# Binder replacements along a helical face of an ArnR1-like protein

The binder covers a mostly helical surface where hydrophobic side chains lie among lysines and arginines. This surface belongs to an ArnR1-like winged helix-turn-helix domain-containing protein from Nitrososphaerota.

Target sequence: MKYRDRNEIIAQILESANGNRVRLTKIMYDVYLSHTLTKEYVRLLIEKGLIEYLDGERTFKTTVKGMNFLRIHDRVQGLIVGTPTWPRAQEKGSFL

The starting design is a 77-residue minibinder that meets the target through its first and third helices.

Starting sequence: SIEDIIQMLKDLPEFLDPFLDFLHDGTGVEKARRILERLVKKFPKFKELLELFEEIVPKVEEAMKKEEEESGGSSNQ

The two are predicted to dock like this:
Amino acid sequence: MKYRDRNEIIAQILESANGNRVRLTKIMYDVYLSHTLTKEYVRLLIEKGLIEYLDGERTFKTTVKGMNFLRIHDRVQGLIVGTPTWPRAQEKGSFL
Amino acid sequence: SIEDIIQMLKDLPEFLDPFLDFLHDGTGVEKARRILERLVKKFPKFKELLELFEEIVPKVEEAMKKEEEESGGSSNQ
Repeated sequence: MKYRDRNEIIAQILESANGNRVRLTKIMYDVYLSHTLTKEYVRLLIEKGLIEYLDGERTFKTTVKGMNFLRIHDRVQGLIVGTPTWPRAQEKGSFL
Repeated sequence: SIEDIIQMLKDLPEFLDPFLDFLHDGTGVEKARRILERLVKKFPKFKELLELFEEIVPKVEEAMKKEEEESGGSSNQ
């Protein structure tokens, strides 16, 4: 089974938990995923070391490894979008 | 040139998989680098992505080494 937007979902989860500790419900809200699917992604990201979990607070925070994935993912997205004649696309479109 | 853009869009996701492997367990860095170097040959604008990748790789390797050395304690960094 192929999840072409899988890396985008991962990036959105990592961005939601970047900088501040957050609860699962904030991640769910930011990423628009079901509770079950969000838990599965977060568990996988914890396993890979991209996000960390604090038991006592029941919060998540993106790790340094996760931030480095975000840096690469953001640069990839910027290079895909290119530099169209749009004057900054009015903050809505960043592709073309 | 449209064909080149389409090929670029296929190759870029292919690079991310070995990069994720590298972040997870240190494998895949050679494969990720080869894909990026091939992209840079075709599209010089991707040189900045290769440079970012080469900046990140030693940082991740250093962090992984610290985790192994400090697995029994904590570190303020």

Every structure and binding effect here is computed rather than measured. Each candidate makes one replacement in the best design so far and is compared with it.

## Serine in place of Leu16

Incorporating serine in place of Leu16 is predicted to reduce affinity sharply. Leucine rests against the target's Asn7, whereas the variant has no reliable docked position. Small, polar serine probably leaves hydrophobic space unfilled.

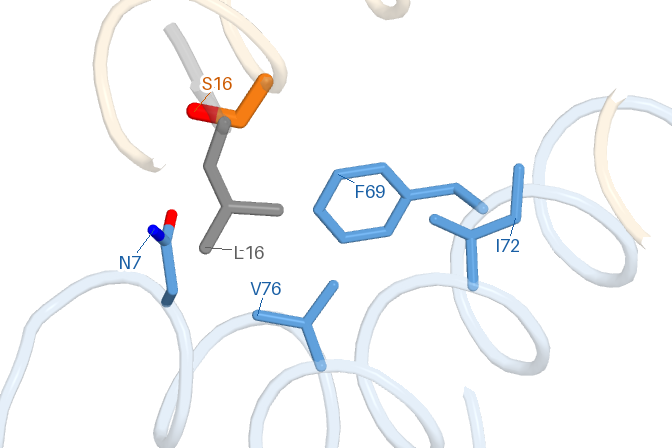
Serine in place of Leu16 near target Asn7 and Phe69, with the old side chain gray, the new orange and target residues blue. These views use one predicted model apiece and draw its polar contacts as dashes; a bond that most other predictions lack is treated as absent in the text.

## Threonine in place of Leu23

At a quick pass, threonine in place of Leu23 seems to hurt predicted binding badly. Leucine contacts target Leu50 and Phe69, and its backbone hydrogen-bonds to Lys65. Shorter, more polar threonine may cover that oily patch poorly, though its placement is uncertain.

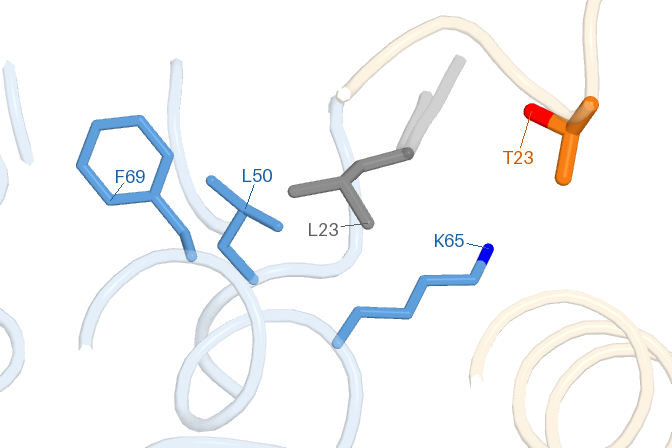
Threonine in place of Leu23, overlaid on the earlier pose, with target Leu50, Lys65 and Phe69.

## Tyrosine in place of Leu52

Consider tyrosine in place of Leu52: it greatly weakens modelled binding. Leucine nestles among target Arg71, Ile72 and Arg75, where a rigid ring may not fit. No dependable complex emerges to confirm this.

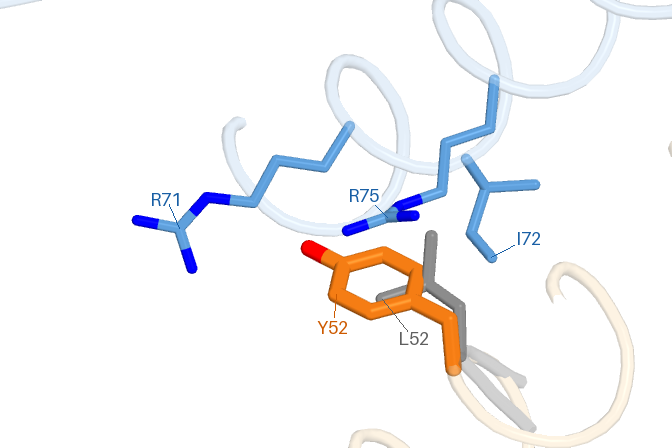
Tyrosine in place of Leu52, with target Arg71, Ile72 and Arg75.

## Threonine in place of Leu9

With threonine in place of Leu9, predicted affinity holds steady. The contact with target Ile80 disappears, suggesting it is dispensable, although contacts elsewhere also shift. The starting design stays.

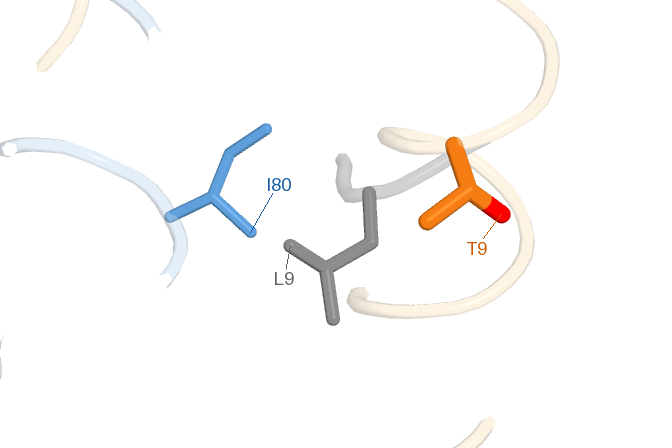
Threonine in place of Leu9, with target Ile80.

## Methionine in place of Ala63

The variant with methionine in place of Ala63 is expected to associate more readily. Alanine makes no lasting target contact, but methionine reaches from the third helix to target Val64 and Lys65. Its long, flexible side chain plausibly buries valine and the hydrocarbon stem of lysine. This becomes the best design so far.

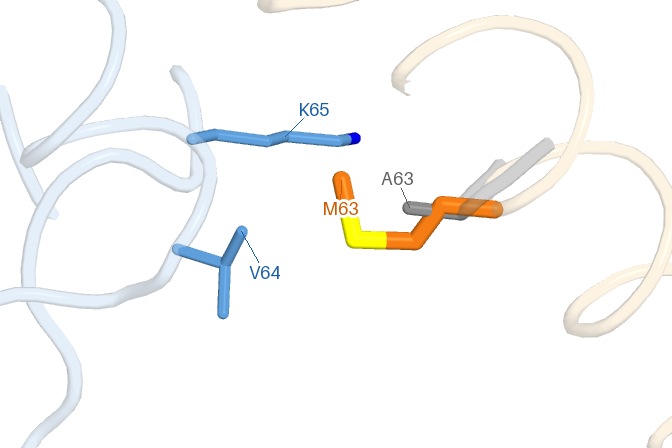
Methionine in place of Ala63, with target Val64 and Lys65.

## Glutamate in place of Lys59

Incorporating glutamate in place of Lys59 should leave predicted affinity about the same. Lysine sits near the similarly charged target Arg71, so reversing the charge looks attractive. Yet glutamate only grazes Arg71 and Asn68, forming no salt bridge. Binder Asp17 gains a hydrogen bond to target Asn7, without net benefit, and lysine stays.

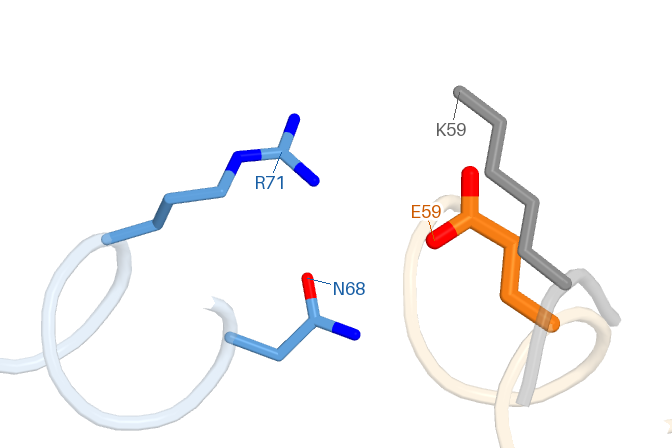
Glutamate in place of Lys59, with target Asn68 and Arg71.

## Alanine in place of Glu70

On a quick look, alanine in place of Glu70 seems neutral for computed binding. Neither side chain engages the target consistently, which may explain why the charge is expendable. The replacement is not kept.

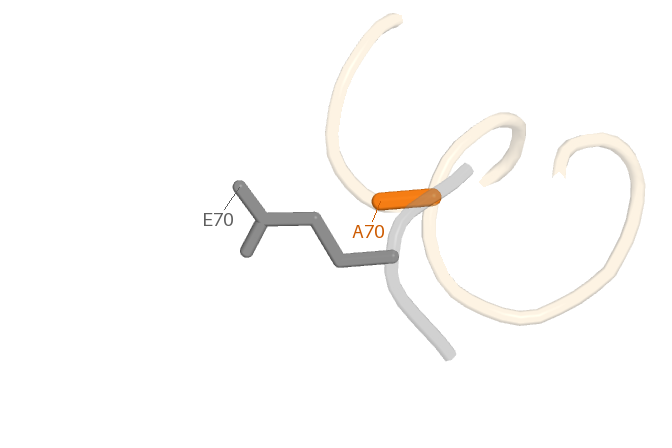
Alanine in place of Glu70, with no target residue close enough to draw.

## Glutamine in place of Leu23

Take glutamine in place of Leu23: it severely hurts predicted binding. Leucine's fit against target Leu50 and Phe69 gives way to an unresolved docking arrangement. Glutamine has the length that threonine lacks, so the two results together suggest a need for hydrophobic character.

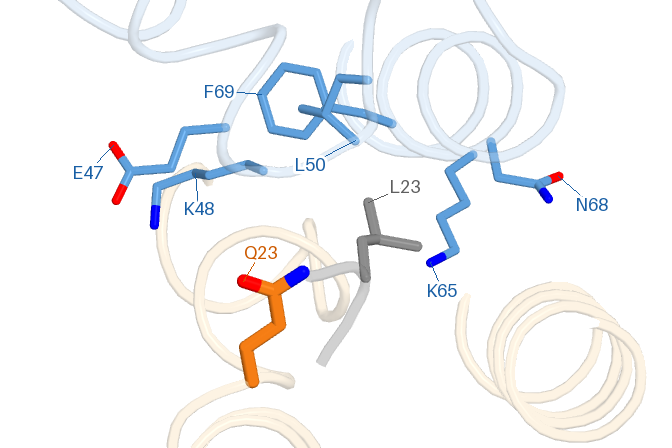
Glutamine in place of Leu23, overlaid on the earlier pose, with target Leu50, Lys65 and Phe69.

## Isoleucine in place of Leu20

With isoleucine in place of Leu20, predicted affinity rises. Leucine touches target Phe69, and isoleucine keeps that contact while adding Lys48. The two are isomers, so the gain probably comes from shape, with branching nearer the backbone suiting this site. The best design so far now carries Ile20 and Met63.

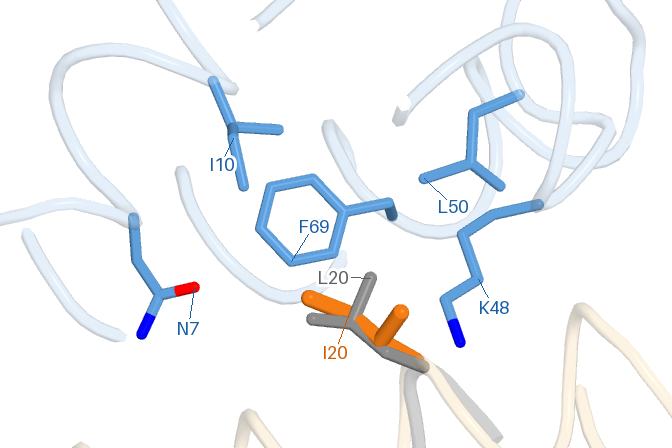
Isoleucine in place of Leu20, with target Lys48 and Phe69.

## Alanine in place of Glu69

The variant with alanine in place of Glu69 is expected to associate about as readily. Neither residue holds a target contact. Binder Lys59 sits close to target Arg71 again, at no evident cost. Glutamate stays.

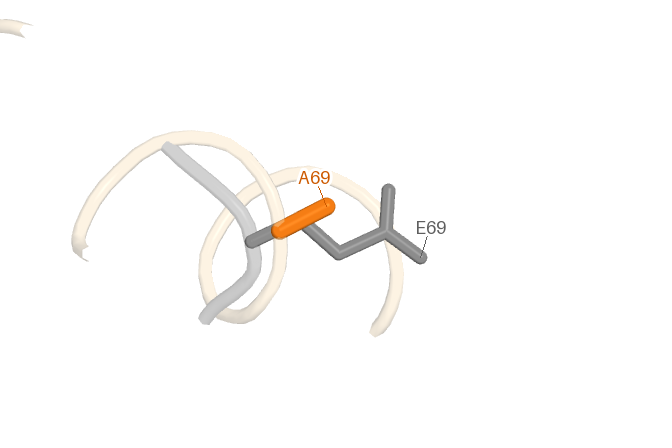
Alanine in place of Glu69, with no target residue within drawing range.

## Tyrosine in place of Ile20

Incorporating tyrosine in place of Ile20 is predicted to cut affinity steeply. The ring keeps target Phe69 and reaches Ile10 and Leu50, but loses Lys48, while binder Lys59 nears target Arg71. Touching more residues need not mean fitting better: tyrosine may be too bulky or bury its hydroxyl unfavorably.

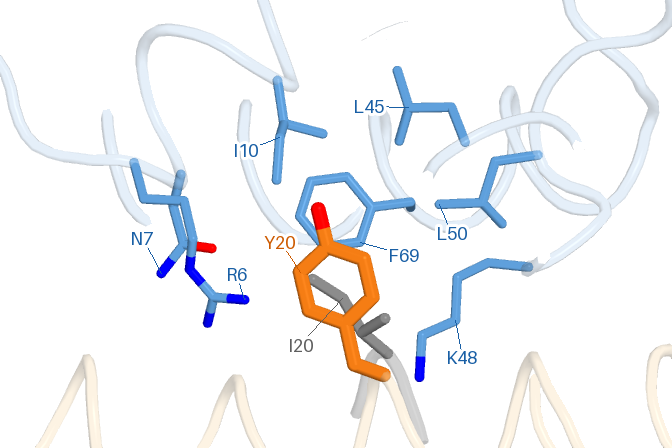
Tyrosine in place of Ile20, with target Ile10, Lys48, Leu50 and Phe69.

## Lysine in place of Phe19

At first glance, lysine in place of Phe19 seems very damaging to predicted binding. Phenylalanine lies against target Phe69 and Ile72, while the variant cannot be placed with confidence. Losing the ring and putting a charge against hydrophobic surface could both contribute.

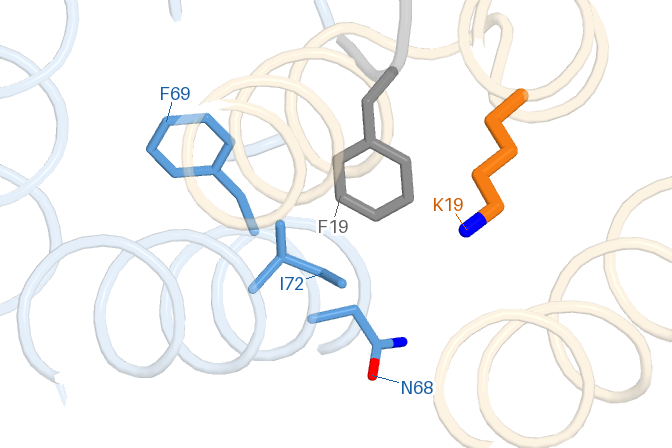
Lysine in place of Phe19, overlaid on the earlier pose, with target Asn68, Phe69 and Ile72.

## Asparagine in place of Asp17

Let's talk about asparagine in place of Asp17. It hurts modelled binding. Both residues merely brush target Arg6 and Asn7; elsewhere, binder Leu9 meets target Trp86 and binder Lys59 approaches target Arg71. These contacts offer no clear explanation, though lost attraction to Arg6 is possible.

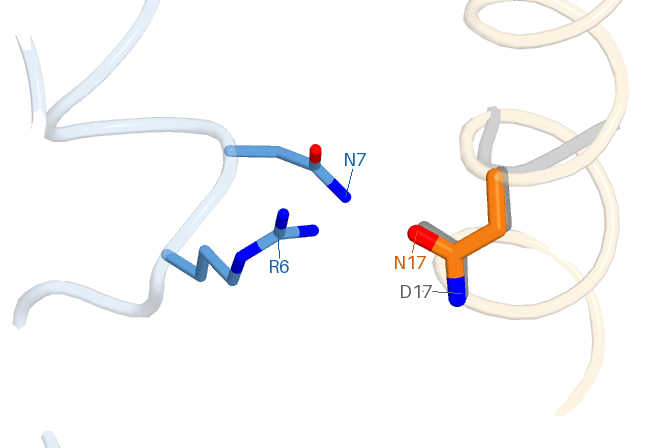
Asparagine in place of Asp17, with target Arg6 and Asn7.

## Glutamine in place of Glu48

With glutamine in place of Glu48, predicted affinity falls a long way. Both only skim target Arg75, so contacts alone do not account for the drop. Glutamate does form a salt bridge with Arg75 in the starting design, hinting that its charge matters.

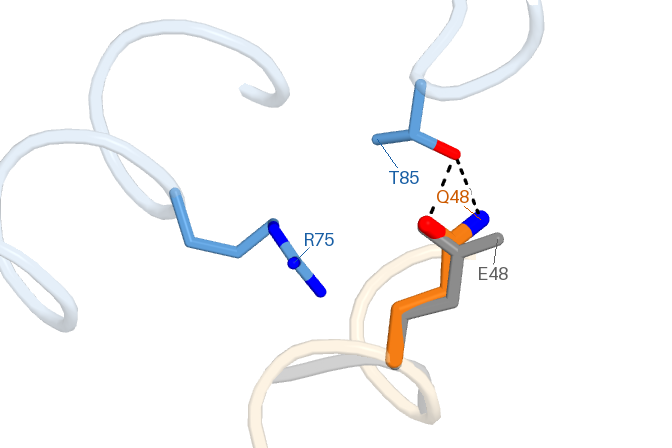
Glutamine in place of Glu48, with target Arg75 and Thr85.

## Lysine in place of Glu37

The variant with lysine in place of Glu37 is expected to bind about equally well. This second-helix position makes no steady target contact with either charge, which likely explains the indifference. The replacement is set aside.

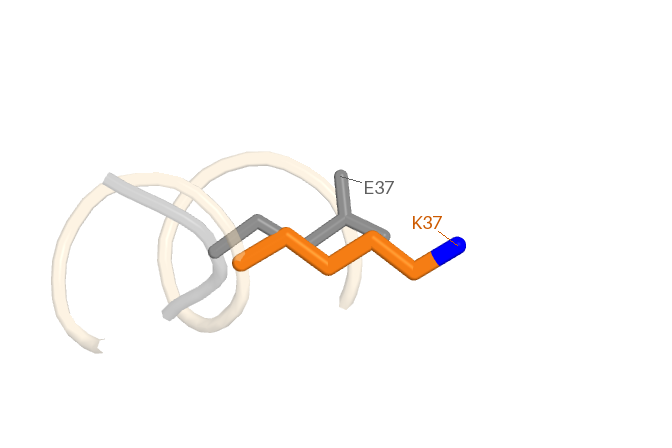
Lysine in place of Glu37, with no target residue near enough to show.

## Proline in place of Ser75

Incorporating proline in place of Ser75 is predicted to make little difference to affinity. Neither residue settles against the target, and this terminal loop can presumably accommodate proline's constrained backbone. Serine stays.

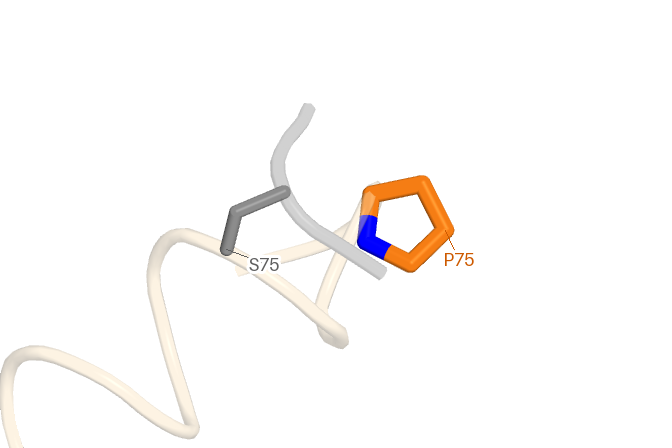
Proline in place of Ser75, with the old binder overlaid on the new pose and no target residue close enough to draw.

## Tyrosine in place of Leu49

In brief, tyrosine in place of Leu49 seems to harm computed binding greatly. Leucine sits among target Ile72, Arg75 and Val76, whereas the variant yields no trustworthy complex. As at binder position 52, the ring may overfill the space.

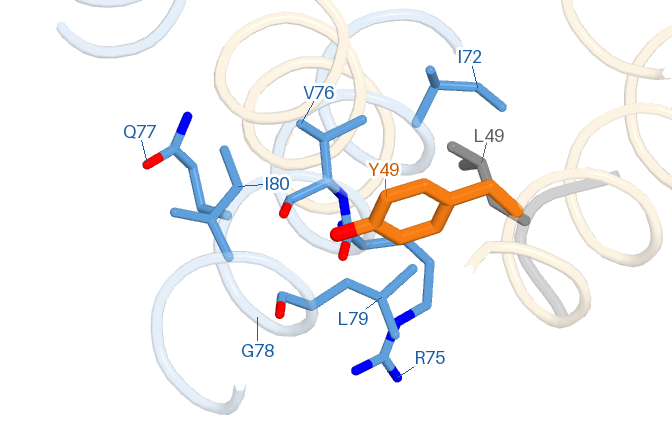
Tyrosine in place of Leu49, overlaid on the earlier pose, with target Ile72, Arg75 and Val76.

## Methionine in place of His24

Turn to methionine in place of His24: it strongly weakens predicted binding. Histidine leans on target Lys48 and hydrogen-bonds to the backbone of Glu47. Methionine's side chain cannot donate that bond, which may be why its docking remains uncertain.

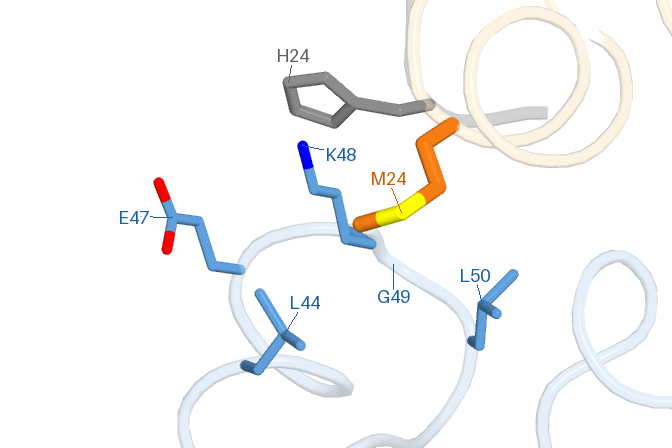
Methionine in place of His24, overlaid on the earlier pose, with target Glu47 and Lys48.

## Tryptophan in place of Phe53

With tryptophan in place of Phe53, predicted affinity drops markedly. Either ring makes only glancing contact with target Ile72. Binder Leu16, Asp17 and Phe19 gain contacts, while Ile56 loses target Arg71. The larger ring may disturb the binder's helix packing, but the contacts leave the cause open.

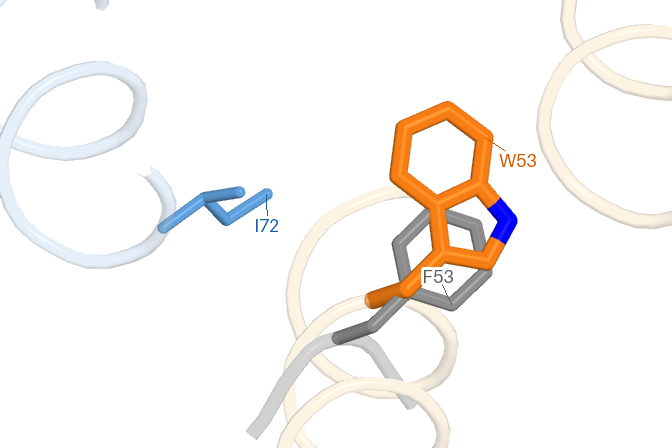
Tryptophan in place of Phe53, with target Ile72.

## What this target wants from a binder

The best design overall carries methionine in place of Ala63 and isoleucine in place of Leu20. It is predicted to bind far better than the start, with a confidently modelled interface.

Final sequence: SIEDIIQMLKDLPEFLDPFIDFLHDGTGVEKARRILERLVKKFPKFKELLELFEEIVPKVEEMMKKEEEESGGSSNQ

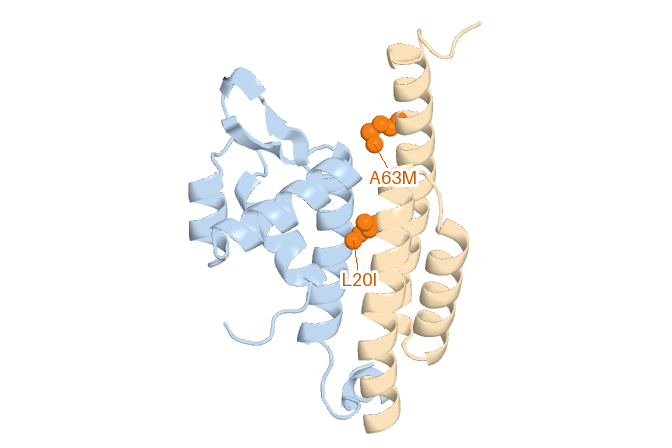
The final complex, with the target pale blue, the binder pale orange and side chains that differ from the start as orange spheres.

The predictions favor well-fitted hydrophobic side chains over target Leu50, Phe69, Ile72 and Val76. On the binder, that means leucines at 16, 23, 49 and 52, phenylalanine at 19 and isoleucine at 20, with Met63 extending coverage to target Val64 and Lys65.

Around these, they favor keeping binder His24 for its hydrogen bond, and the acidic Asp17 and Glu48 near target arginines. The final model also has salt bridges from binder Glu55 and Glu67 to target Arg71 and Lys65, respectively. Binder Leu12, Phe15, Lys45, Phe46 and Ile56 complete the interface, although none of these additional positions is tested by replacement.

The predictions argue against polar replacements at binder positions 16, 19 and 23, and against larger rings at 20, 49, 52 and 53. Positions 9, 37, 59, 69, 70 and 75 tolerate the replacements tried but gain nothing from them.